# Reading a minibinder interface on a Boletales F-box protein

The target is an F-box domain-containing protein from Boletales, possibly a single domain of it: MTTLSSNTLPPQVCKRIVRWTRRSDLVALCLTCRALQREAEAKLYETIASGNVQVTFRACQSITSQARLGSYVRSFYVFQDSRRSQREFSKEFWGVVQRALSKMRSLECLVIHDPVYTNSWVLGDIARIPFQLQEARLLFYWDSNLVRFLESQNKLKSLHTFDGPDGDPSLQLEVGSLPELQVFDGSLVAAEHIVSVTTSLTHLQVTLDRGSESDVLTFIPRLSLLASLRALNLLHLSERLAVQAVQLIATTCCTLRHLGLIPLPLPGPDLIHIYRALLSMPHMQVLEVNTAAWTPQPTGVQQRILAADIRVYCPSIEYVCFWSGGGRTLWVLDGNDWSYHADNGHHLQLDGLWKPRGLF

The starting design is an 88-residue minibinder: SIKRIIRRIKYNFLWDYPYVPNPGDRLIVYLYVDGKWILIDIDDLLDYDFEGDDDSDDGVRIEYFDDMTILYYGDYIVIIIFIYPDDN

This is the structural model for those sequences.
């Protein structure tokens, strides 16, 4: 009768041991037998999400040396804490990242925040990209490397990219690109590229700036091609464009369930124009408004009155969110009463209300 | 281009993974020109006509600190201060 060795443990037993083992103990398990080593390595390498550049560098070196480690990676994050440094990463770092990416055949989520936006070449050799992403957050200039990479990604469901006027606006995605894309978050320029080739979007956030804000009025009518659009969030929409933008949205995207972040006019004719436009949006459940320009800021009583007024014009509304300076207040309709929750703002916020989770 | 560098610093501030932008987050910007310090909005700075600016990043020196970045270009100095008002 042979005694079972650690090399002969069934894979399902190994998965069970690793599932309940603390991360600090996984290294020790890797030393016990090959079966436990494989399951512990799979757990350790499933997600690489360190803001420490040296940790990421060493993980990528290991993957380059042992290609099986790359096959375990499902989520790979390349970033730093930008509140502490805007410093570029070294060419050696990007070189090891490129080599590690070529080994990540199971990768589903890729996040790269390049603080200088110029290193899209790590994705430039399409023949060496072994993965099809479901989620990508890629902060590079809009260049040929980025465009060709995006054209190669046929399973992508969620994309975040940000291109200002420094990219090449003449670079167009090939027709039929991003056939499964549902969620987009980015600059207006990037959103224009995306909307020109995809009709499957359900959730759209667009960040405006002063150089591009006037173009939003020509952009909104193009959203009529997005038959499945449920959520639209416009960041930094200027106050002087608010009425025109909401009027265009109401005629173009009347089936929206979420609209934000609208600069709310002071009481008066412009506020009434916003309210009248909301009459054309019978499915709206969430409205996010910005009152940062109000002097004084609306009190809790005034906010409740505003929420009640909004519901008169838009009876489907269940949530109204007021943004004012450094925080937000979410008003929730419960039966006949409005109750509110203030966000204290002391911790990281990972996602906004516009995204396809929680309320939608 | 000094403007290109200023713009990417602005964009990194807007898209600071893992953080979601907070409406209270802001940039405070100073421009040193002609012997004077000017408090300026970053979007006005992006419209500023820097003498000698071209498509090259040559001639721009950058100093990085925890809560600010300083750009030197010719006789110009730009200070960009990052404000995150979550806990003072």
């Amino acid at each position: 009768m042979t005694t079972l060795s650690s090399n002969t443990l069934p894979p399902q037993v190994c998965k069970r041991i690793v599932r309940w083992t603390r991360r600090s103990d996984l290294v020790a398990l890797c030393l016990t037998c090959r079966a436990l080593q494989r399951e512990a390595e799979a757990k350790l390498y499933e997600t690489i999400a360190s803001g420490n550049v040296q940790v990421t560098f060493r993980a990528c070196q290991s993957i380059t040396s042992q290609a099986r480690l790359g096959s375990y990676v499902r989520s790979f994050y390349v970033f730093q804490d930008s509140r502490r440094s805007q410093r570029e990463f070294s060419k050696e770092f990007w070189g090891v990242v490129q080599r590690a990416l070529s080994k990540m055949r199971s990768l589903e989520c890729l996040v790269i925040h390049d603080p200088v936006y110029t290193n899209s070449w790590v994705l430039g050799d399409i023949a060496r990209i072994p993965f099809q992403l479901q989620e990508a957050r890629l902060l590079f200039y809009w260049d040929s490397n980025l465009v060709r990479f995006l054209e190669s990604q046929n399973k992508l469901k969620s994309l975040h990219t940000f291109d200002g006027p420094d990219g090449d606006p003449s670079l167009q995605l090939e027709v039929g690109s991003l056939p499964e894309l549902q969620v987009f978050d980015g600059s207006l320029v990037a959103a224009e590229h995306i909307v020109s080739v995809t009709t499957s979007l359900t959730h759209l956030q667009v960040t405006l700036d002063r150089g591009s804000e006037s173009d939003v009025l020509t952009f909104i009518p193009r959203l009529s091609l997005l038959a499945s659009l449920r959520a639209l969030n416009l960041l930094h929409l200027s106050e002087r464009l608010a009425v025109q933008a909401v009027q265009l949205i109401a005629t173009t995207c009347c089936t929206l369930r979420h609209l934000g972040l609208i600069p709310l006019p002071l009481p008066g004719p412009d506020l009434i124009h916003i309210y009248r436009a909301l009459l054309s949006m019978p499915h709206m459940q969430v409205l996010e408004v910005n009152t940062a320009a109000w002097t004084p800021q609306p009190t809790g009583v005034q906010q409740r009155i505003l929420a009640a007024d909004i519901r008169v014009y838009c009876p489907s509304i269940e949530y109204v969110c007021f943004w004012s300076g450094g925080g937000r207040t979410l008003w929730v309709l419960d039966g006949n009463d409005w109750s509110y929750h203030a966000d204290n703002g002391h911790h990281l916020q990972l996602d906004g209300l516009w995204k396809p989770r929680g309320l939608f | 281009s000094i403007k290109r560098i200023i713009r990417r610093i602005k964009y990194n501030f807007l898209w600071d993974y893992p953080y979601v932008p907070n409406p209270g987050d802001r940039l405070i910007v100073y421009l040193y020109v002609d012997g004077k310090w000017i408090l300026i909005d970053i979007d006005d700075l992006l419209d500023y006509d820097f003498e000698g600016d071209d498509d090259s990043d040559d001639g721009v020196r950058i100093e990085y600190f925890d809560d600010m970045t300083i750009l030197y270009y010719g006789d110009y100095i730009v200070i960009i201060i990052f404000i995150y008002p979550d806990d003072n």

The binder's first helix lies across the target's strands and loops, from Tyr117 and Tyr141 to Phe162 and Asp209. The following loop reaches target Trp323, and the second helix meets target Arg210. All structures and binding effects here are computed estimates, untested by experiment.

Each mutant is made from the running best and compared with it. Substituted residues are always the binder's, and their contact partners the target's.

## Asn12 to Asp, Tyr17 to Trp

Problem: Asn12, in the first helix, hydrogen-bonds to target Gln86, His113, Tyr117 and the Pro115 backbone. Loop residue Tyr17 rests against Tyr77 and Phe79. What do an acid and a larger ring do?

Solution: Predicted affinity falls sharply, and no reliable pose emerges. Aspartate cannot donate hydrogen bonds as the amide does, a plausible cause, though Trp17 may contribute.

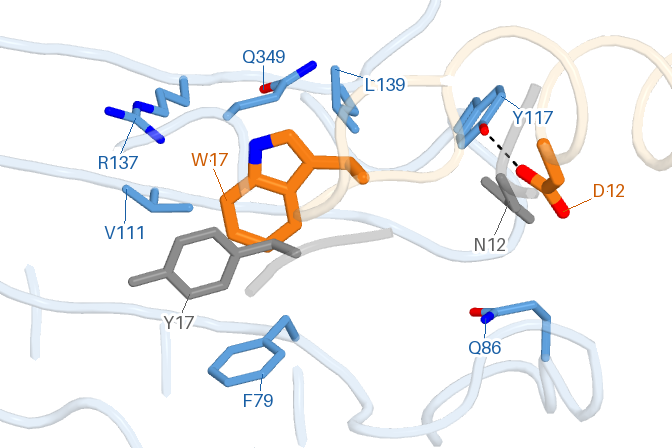
Asn12 to Asp and Tyr17 to Trp near target Phe79, Gln86 and Tyr117, with old side chains gray, new ones orange and target residues blue. Here and below, any dashes link polar atoms that lie close in one sampled model; the text goes by what most predictions agree on, which may be fewer bonds.

## Asn12 to Tyr, Asp47 to Trp

Problem: Asn12 has its polar network, while Asp47, in the second helix, grazes target Arg210. How do aromatics fare here?

Solution: The modelled interaction gets much weaker, with uncertain placement. Tyrosine may be too large for the asparagine's niche, but neither substitution is tested alone.

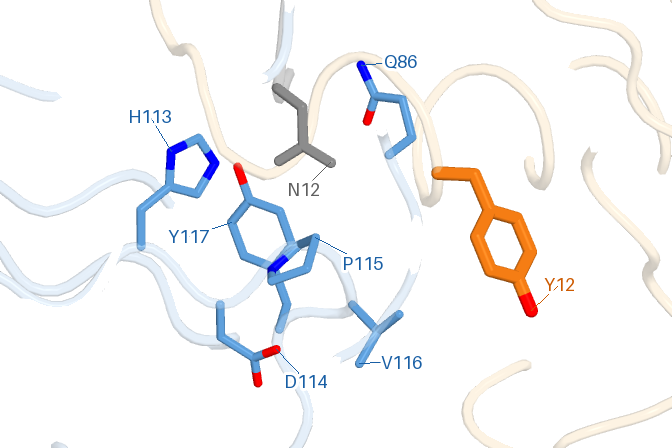
Asn12 to Tyr, overlaid on the earlier pose, near target Gln86, His113 and Tyr117.

## Leu14 to Pro, Phe82 to Leu

Problem: Helical Leu14 brushes target Phe162 and His236, and strand residue Phe82 brushes Gln86. Do such light contacts leave room for change?

Solution: This mutant is expected to be a far weaker binder and has no dependable pose. Proline lacks the backbone NH a helix needs, so it may distort the main binding element.

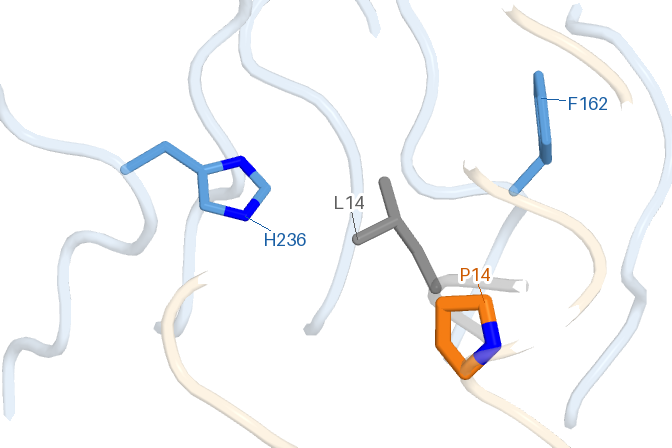
Leu14 to Pro beside target Phe162 and His236.

## Arg8 to Val, Tyr11 to Phe

Problem: In the first helix, Arg8 lies against target Val116 and Tyr117. Tyr11 covers Phe162, Gly164 and Pro165 and hydrogen-bonds to Asp209. What if both become nonpolar?

Solution: Computed binding goes down steeply, leaving the pose unresolved. Phenylalanine lacks the hydroxyl for Asp209 and valine lacks arginine's reach; either could matter.

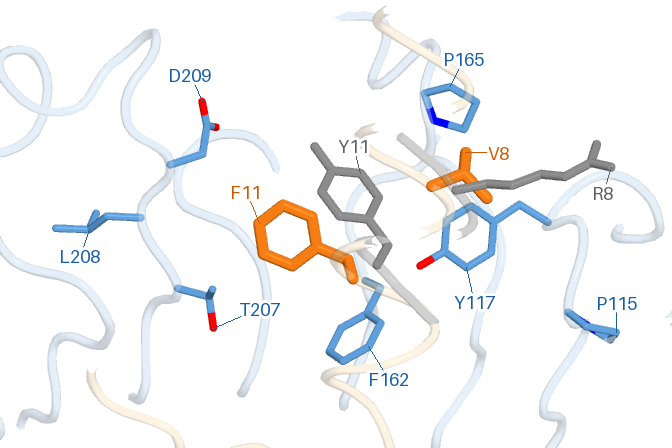
Arg8 to Val and Tyr11 to Phe near target Tyr117, Phe162 and Asp209.

## Phe82 to Tyr

Problem: Phe82 only skims target Gln86. What does an added hydroxyl do?

Solution: Predicted affinity is essentially unchanged, and the running best stays. Tyrosine skims Gln86 too, apparently finding no new partner.

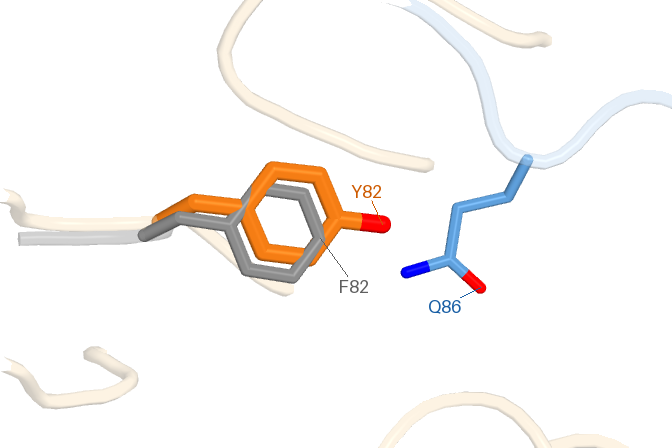
Phe82 to Tyr beside target Gln86.

## Lys10 to Arg, Tyr64 to Glu

Problem: Helical Lys10 lightly touches target Asp209, and strand residue Tyr64 leans on Gln86 and Arg87. How do these charged replacements compare?

Solution: Predicted affinity is lower, and the placement is doubtful. Although glutamate complements Arg87 in charge, losing the ring's broad surface may cost more. Arg10's share is unknown.

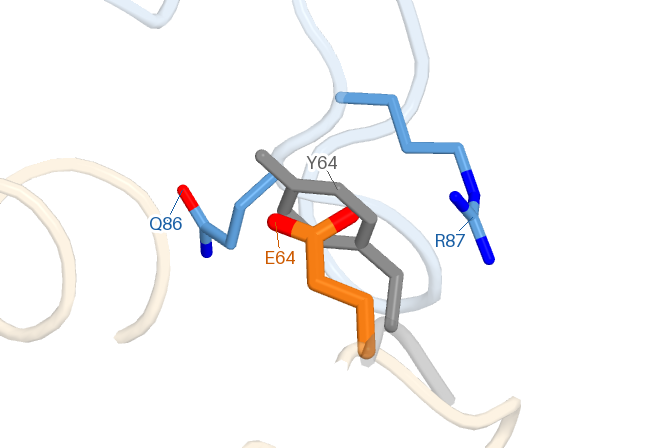
Tyr64 to Glu beside target Gln86 and Arg87.

## Phe82 to Asn

Problem: Phe82 sits at the edge of target Gln86. What happens with a small amide instead?

Solution: Computed binding holds about level, so Phe82 stays. Asparagine makes no consistent target contact, suggesting that this position contributes little.

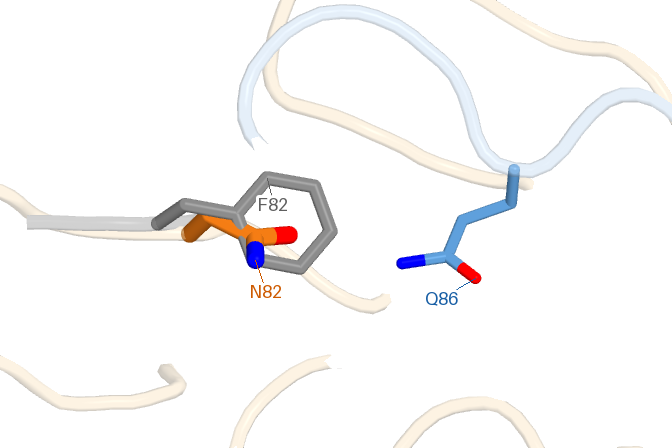
Phe82 to Asn near target Gln86.

## Arg8 to Phe, Tyr84 to Arg

Problem: Arg8 contacts target Val116 and Tyr117, while loop residue Tyr84 lies against Arg83. Can aromatic and basic side chains trade roles?

Solution: The modelled interaction gets far weaker, with no trustworthy pose. Arg84 could repel target Arg83, and a rigid ring may fit poorly where flexible Arg8 lay.

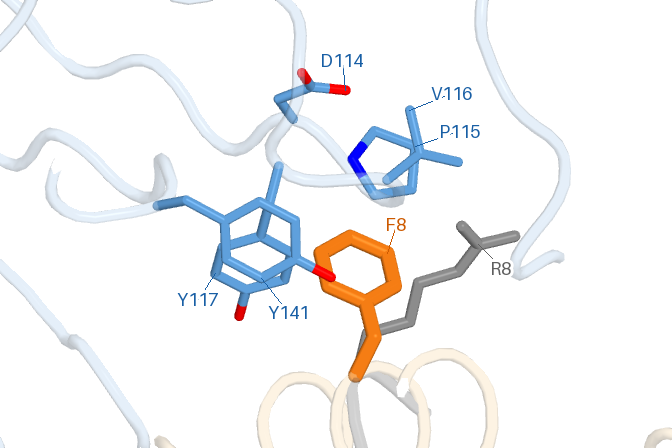
Arg8 to Phe, overlaid on the earlier pose, near target Val116, Tyr117 and Tyr141.

## Arg7 to Val, Tyr64 to Asp

Problem: Helical Arg7 rests on target Pro165 and forms a salt bridge with Asp166. Tyr64 meets Gln86 and Arg87. What follows from shortening both?

Solution: Predicted affinity falls a long way, and the binder's position is unclear. Valine cannot form the salt bridge, and an acid again replaces the ring at 64; both losses may count.

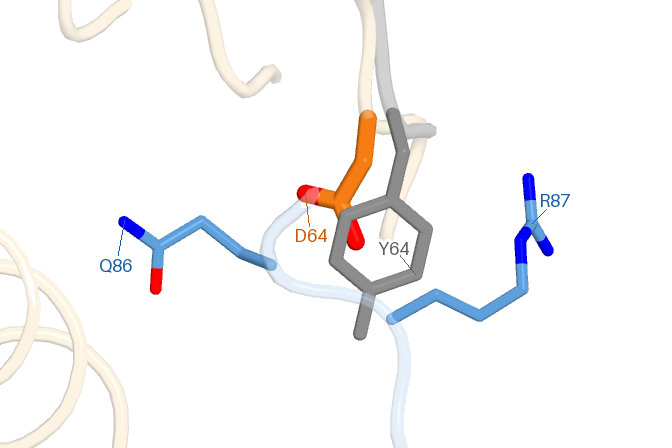
Tyr64 to Asp, overlaid on the earlier pose, beside target Gln86 and Arg87.

## Trp15 to His, Asp41 to Gly

Problem: Helical Trp15 sits against target Leu139 and His160, and loop residue Asp41 pairs with Arg210. Will smaller residues serve?

Solution: A much weaker binder is expected, without a settled pose. Histidine offers less hydrophobic surface, probably a poor trade beside Leu139, while glycine removes a charge pair.

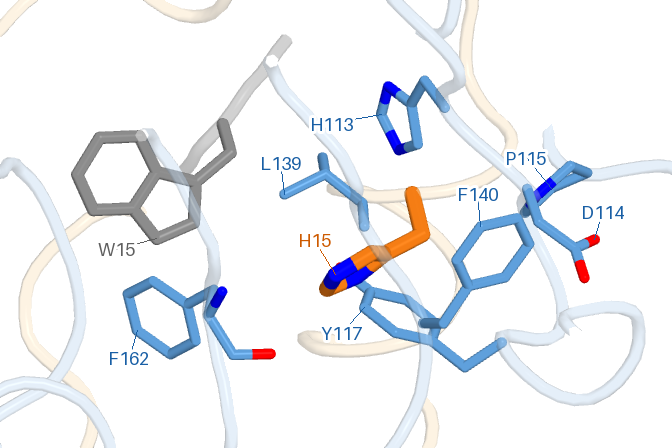
Trp15 to His, overlaid on the earlier pose, near target His113, Leu139 and Phe162.

## Asp16 to Leu, Thr69 to Ile

Problem: Asp16, ending the first helix, hydrogen-bonds to target Ser82 and forms a salt bridge with Arg83, but lies close to Asp81. Strand residue Thr69 has no stable contact. What do hydrophobic replacements bring?

Solution: Predicted affinity rises, and this mutant becomes the running best. Leu16 lies against Arg83 and Ile69 against Gln86. The backbones of binder Ile9 and Asp43 gain hydrogen bonds to target Gln86 and Arg210, respectively, while binder Asp41 loses its salt bridge. Relief of repulsion from Asp81 and added packing may both help.

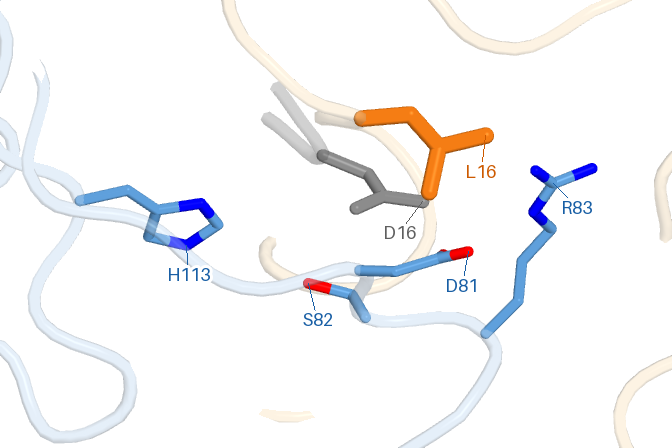
Asp16 to Leu near target Asp81, Ser82 and Arg83.

## Pro21 to Ile

Problem: Pro21, in the loop after the first helix, makes no lasting target contact. How does a branched side chain fare?

Solution: The modelled interaction gets stronger, and Ile21 is carried forward. It nestles against target Asn290 and Trp323, and the pose shifts. Binder Tyr19 gains a hydrogen bond to target Gln205, and binder Ile9 and Leu16 gain packing, though Asn12 loses its packing with target Tyr117. New hydrophobic contact and a freer backbone probably reseat the loop.

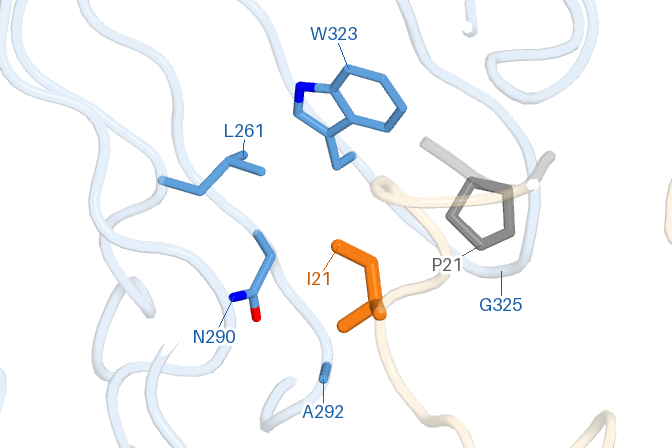
Pro21 to Ile near target Leu261, Asn290 and Trp323, with the old binder overlaid on the new pose.

## Phe65 to Tyr

Problem: Loop residue Phe65 just reaches target Arg87. Does a hydroxyl matter here?

Solution: Computed binding goes down sharply, and the pose becomes unreliable. The slight original contact does not explain so large an effect.

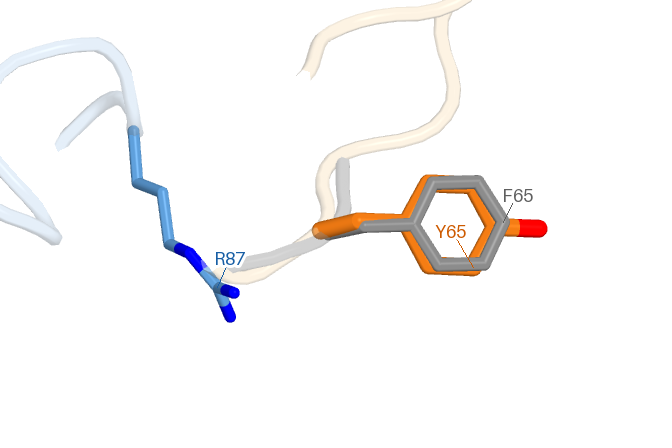
Phe65 to Tyr, overlaid on the earlier pose, beside target Arg87.

## Pro23 to Tyr, Arg26 to Tyr

Problem: In the current pose, loop residue Pro23 rests on target His236, and nearby Arg26 grazes Gly326. What do tyrosines do here?

Solution: Predicted affinity is higher, and both join the running best. Tyr23 keeps the His236 contact, while Tyr26 brushes Gly326 and His346. Binder Asn12 regains packing with target Tyr117 and adds a backbone hydrogen bond to it. The rings may settle the overall fit, but neither can be credited separately.

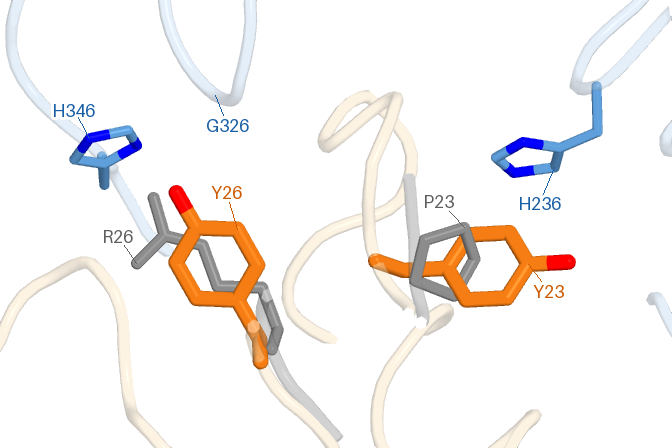
Pro23 to Tyr and Arg26 to Tyr near target His236, Gly326 and His346.

## Tyr17 to Asn, Pro85 to Asp

Problem: Tyr17 now lies against target Leu348, and Pro85, near the binder's end, against His346. Can small polar residues take over?

Solution: The mutant is expected to be a much weaker binder, and its placement is uncertain. Both substitutions remove nonpolar surface, which may loosen the hold on this target loop.

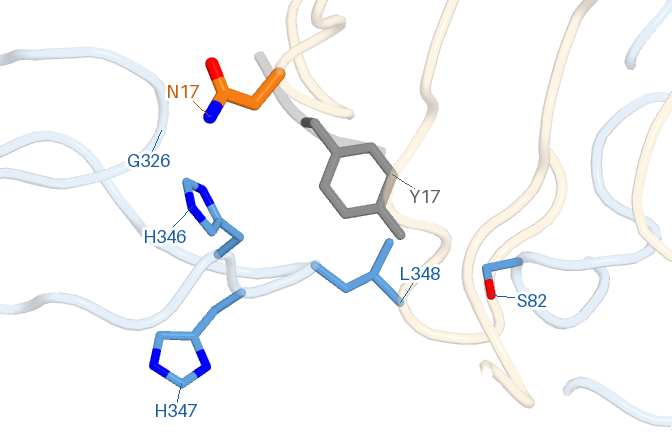
Tyr17 to Asn, overlaid on the earlier pose, near target His346 and Leu348.

## Tyr19 to Lys, Asp86 to Tyr

Problem: Loop residue Tyr19 sits among target Leu235, Leu261 and Trp323 and hydrogen-bonds to Gln205 and Trp354. Terminal-loop Asp86 skims His346 and Leu348. What is the net effect?

Solution: Predicted affinity falls steeply. Lys19 forms salt bridges with Asp163 and Asp185 and a hydrogen bond with Thr207, and Tyr86 meets His346. However, most of the ring's packing disappears, and binder Ile9 loses target Gln86. Charge pairs probably cannot repay an emptied aromatic pocket, though Tyr86 may share the cost.

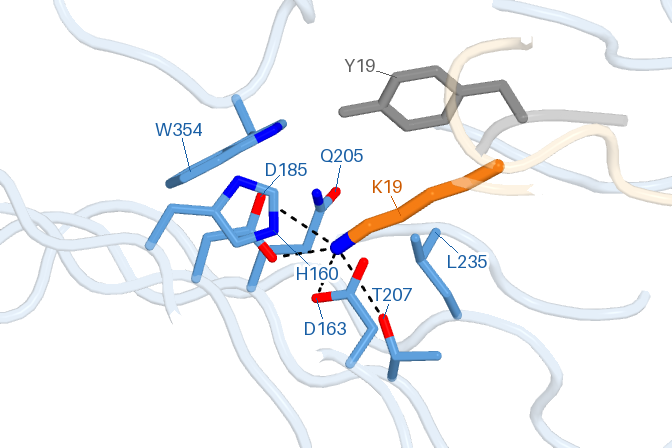
Tyr19 to Lys near target Asp163, Asp185, Gln205 and Leu235.

## What this target wants

The overall best carries Leu16, Ile21, Tyr23, Tyr26 and Ile69, and its predicted affinity is far higher than the starting design's: SIKRIIRRIKYNFLWLYPYVINYGDYLIVYLYVDGKWILIDIDDLLDYDFEGDDDSDDGVRIEYFDDMIILYYGDYIVIIIFIYPDDN

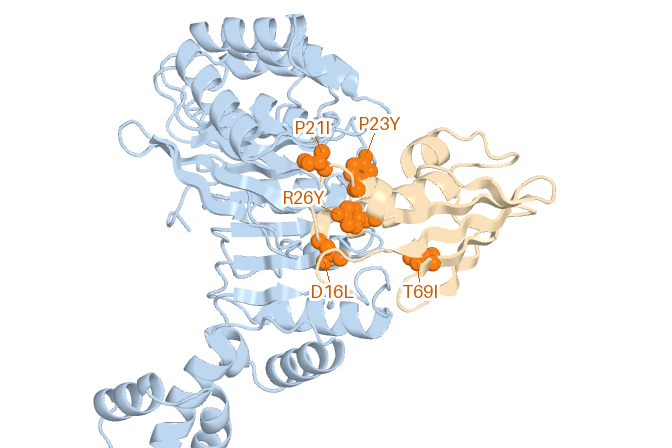
The final complex, with the target pale blue, the binder pale orange and side chains that differ from the start as orange spheres.

The predictions favor an intact first helix. Binder Arg7 pairs with target Asp166, Arg8 reaches Val116 and Tyr117, and Tyr11 offers a ring to Phe162 and a hydroxyl to Asp209. Binder position 12 suits a small amide among target Gln86, His113 and Tyr117, and position 15 a large aromatic against Leu139. These preferences rest on paired substitutions, so individual contributions remain uncertain.

Beyond that, the models favor binder Tyr19 in its pocket and a branched hydrophobe at 21 against target Trp323, the only gain traced to a single substitution. Hydrophobes at 16 and 69 help as a pair, as do tyrosines at 23 and 26. Binder Asp44 and Asp47 complement target Arg210, while position 82 tolerates tyrosine or asparagine.

The predictions argue against proline in the first helix, tyrosine at 65, and trading well-seated aromatic rings for charged or small polar side chains, even where a salt bridge is on offer.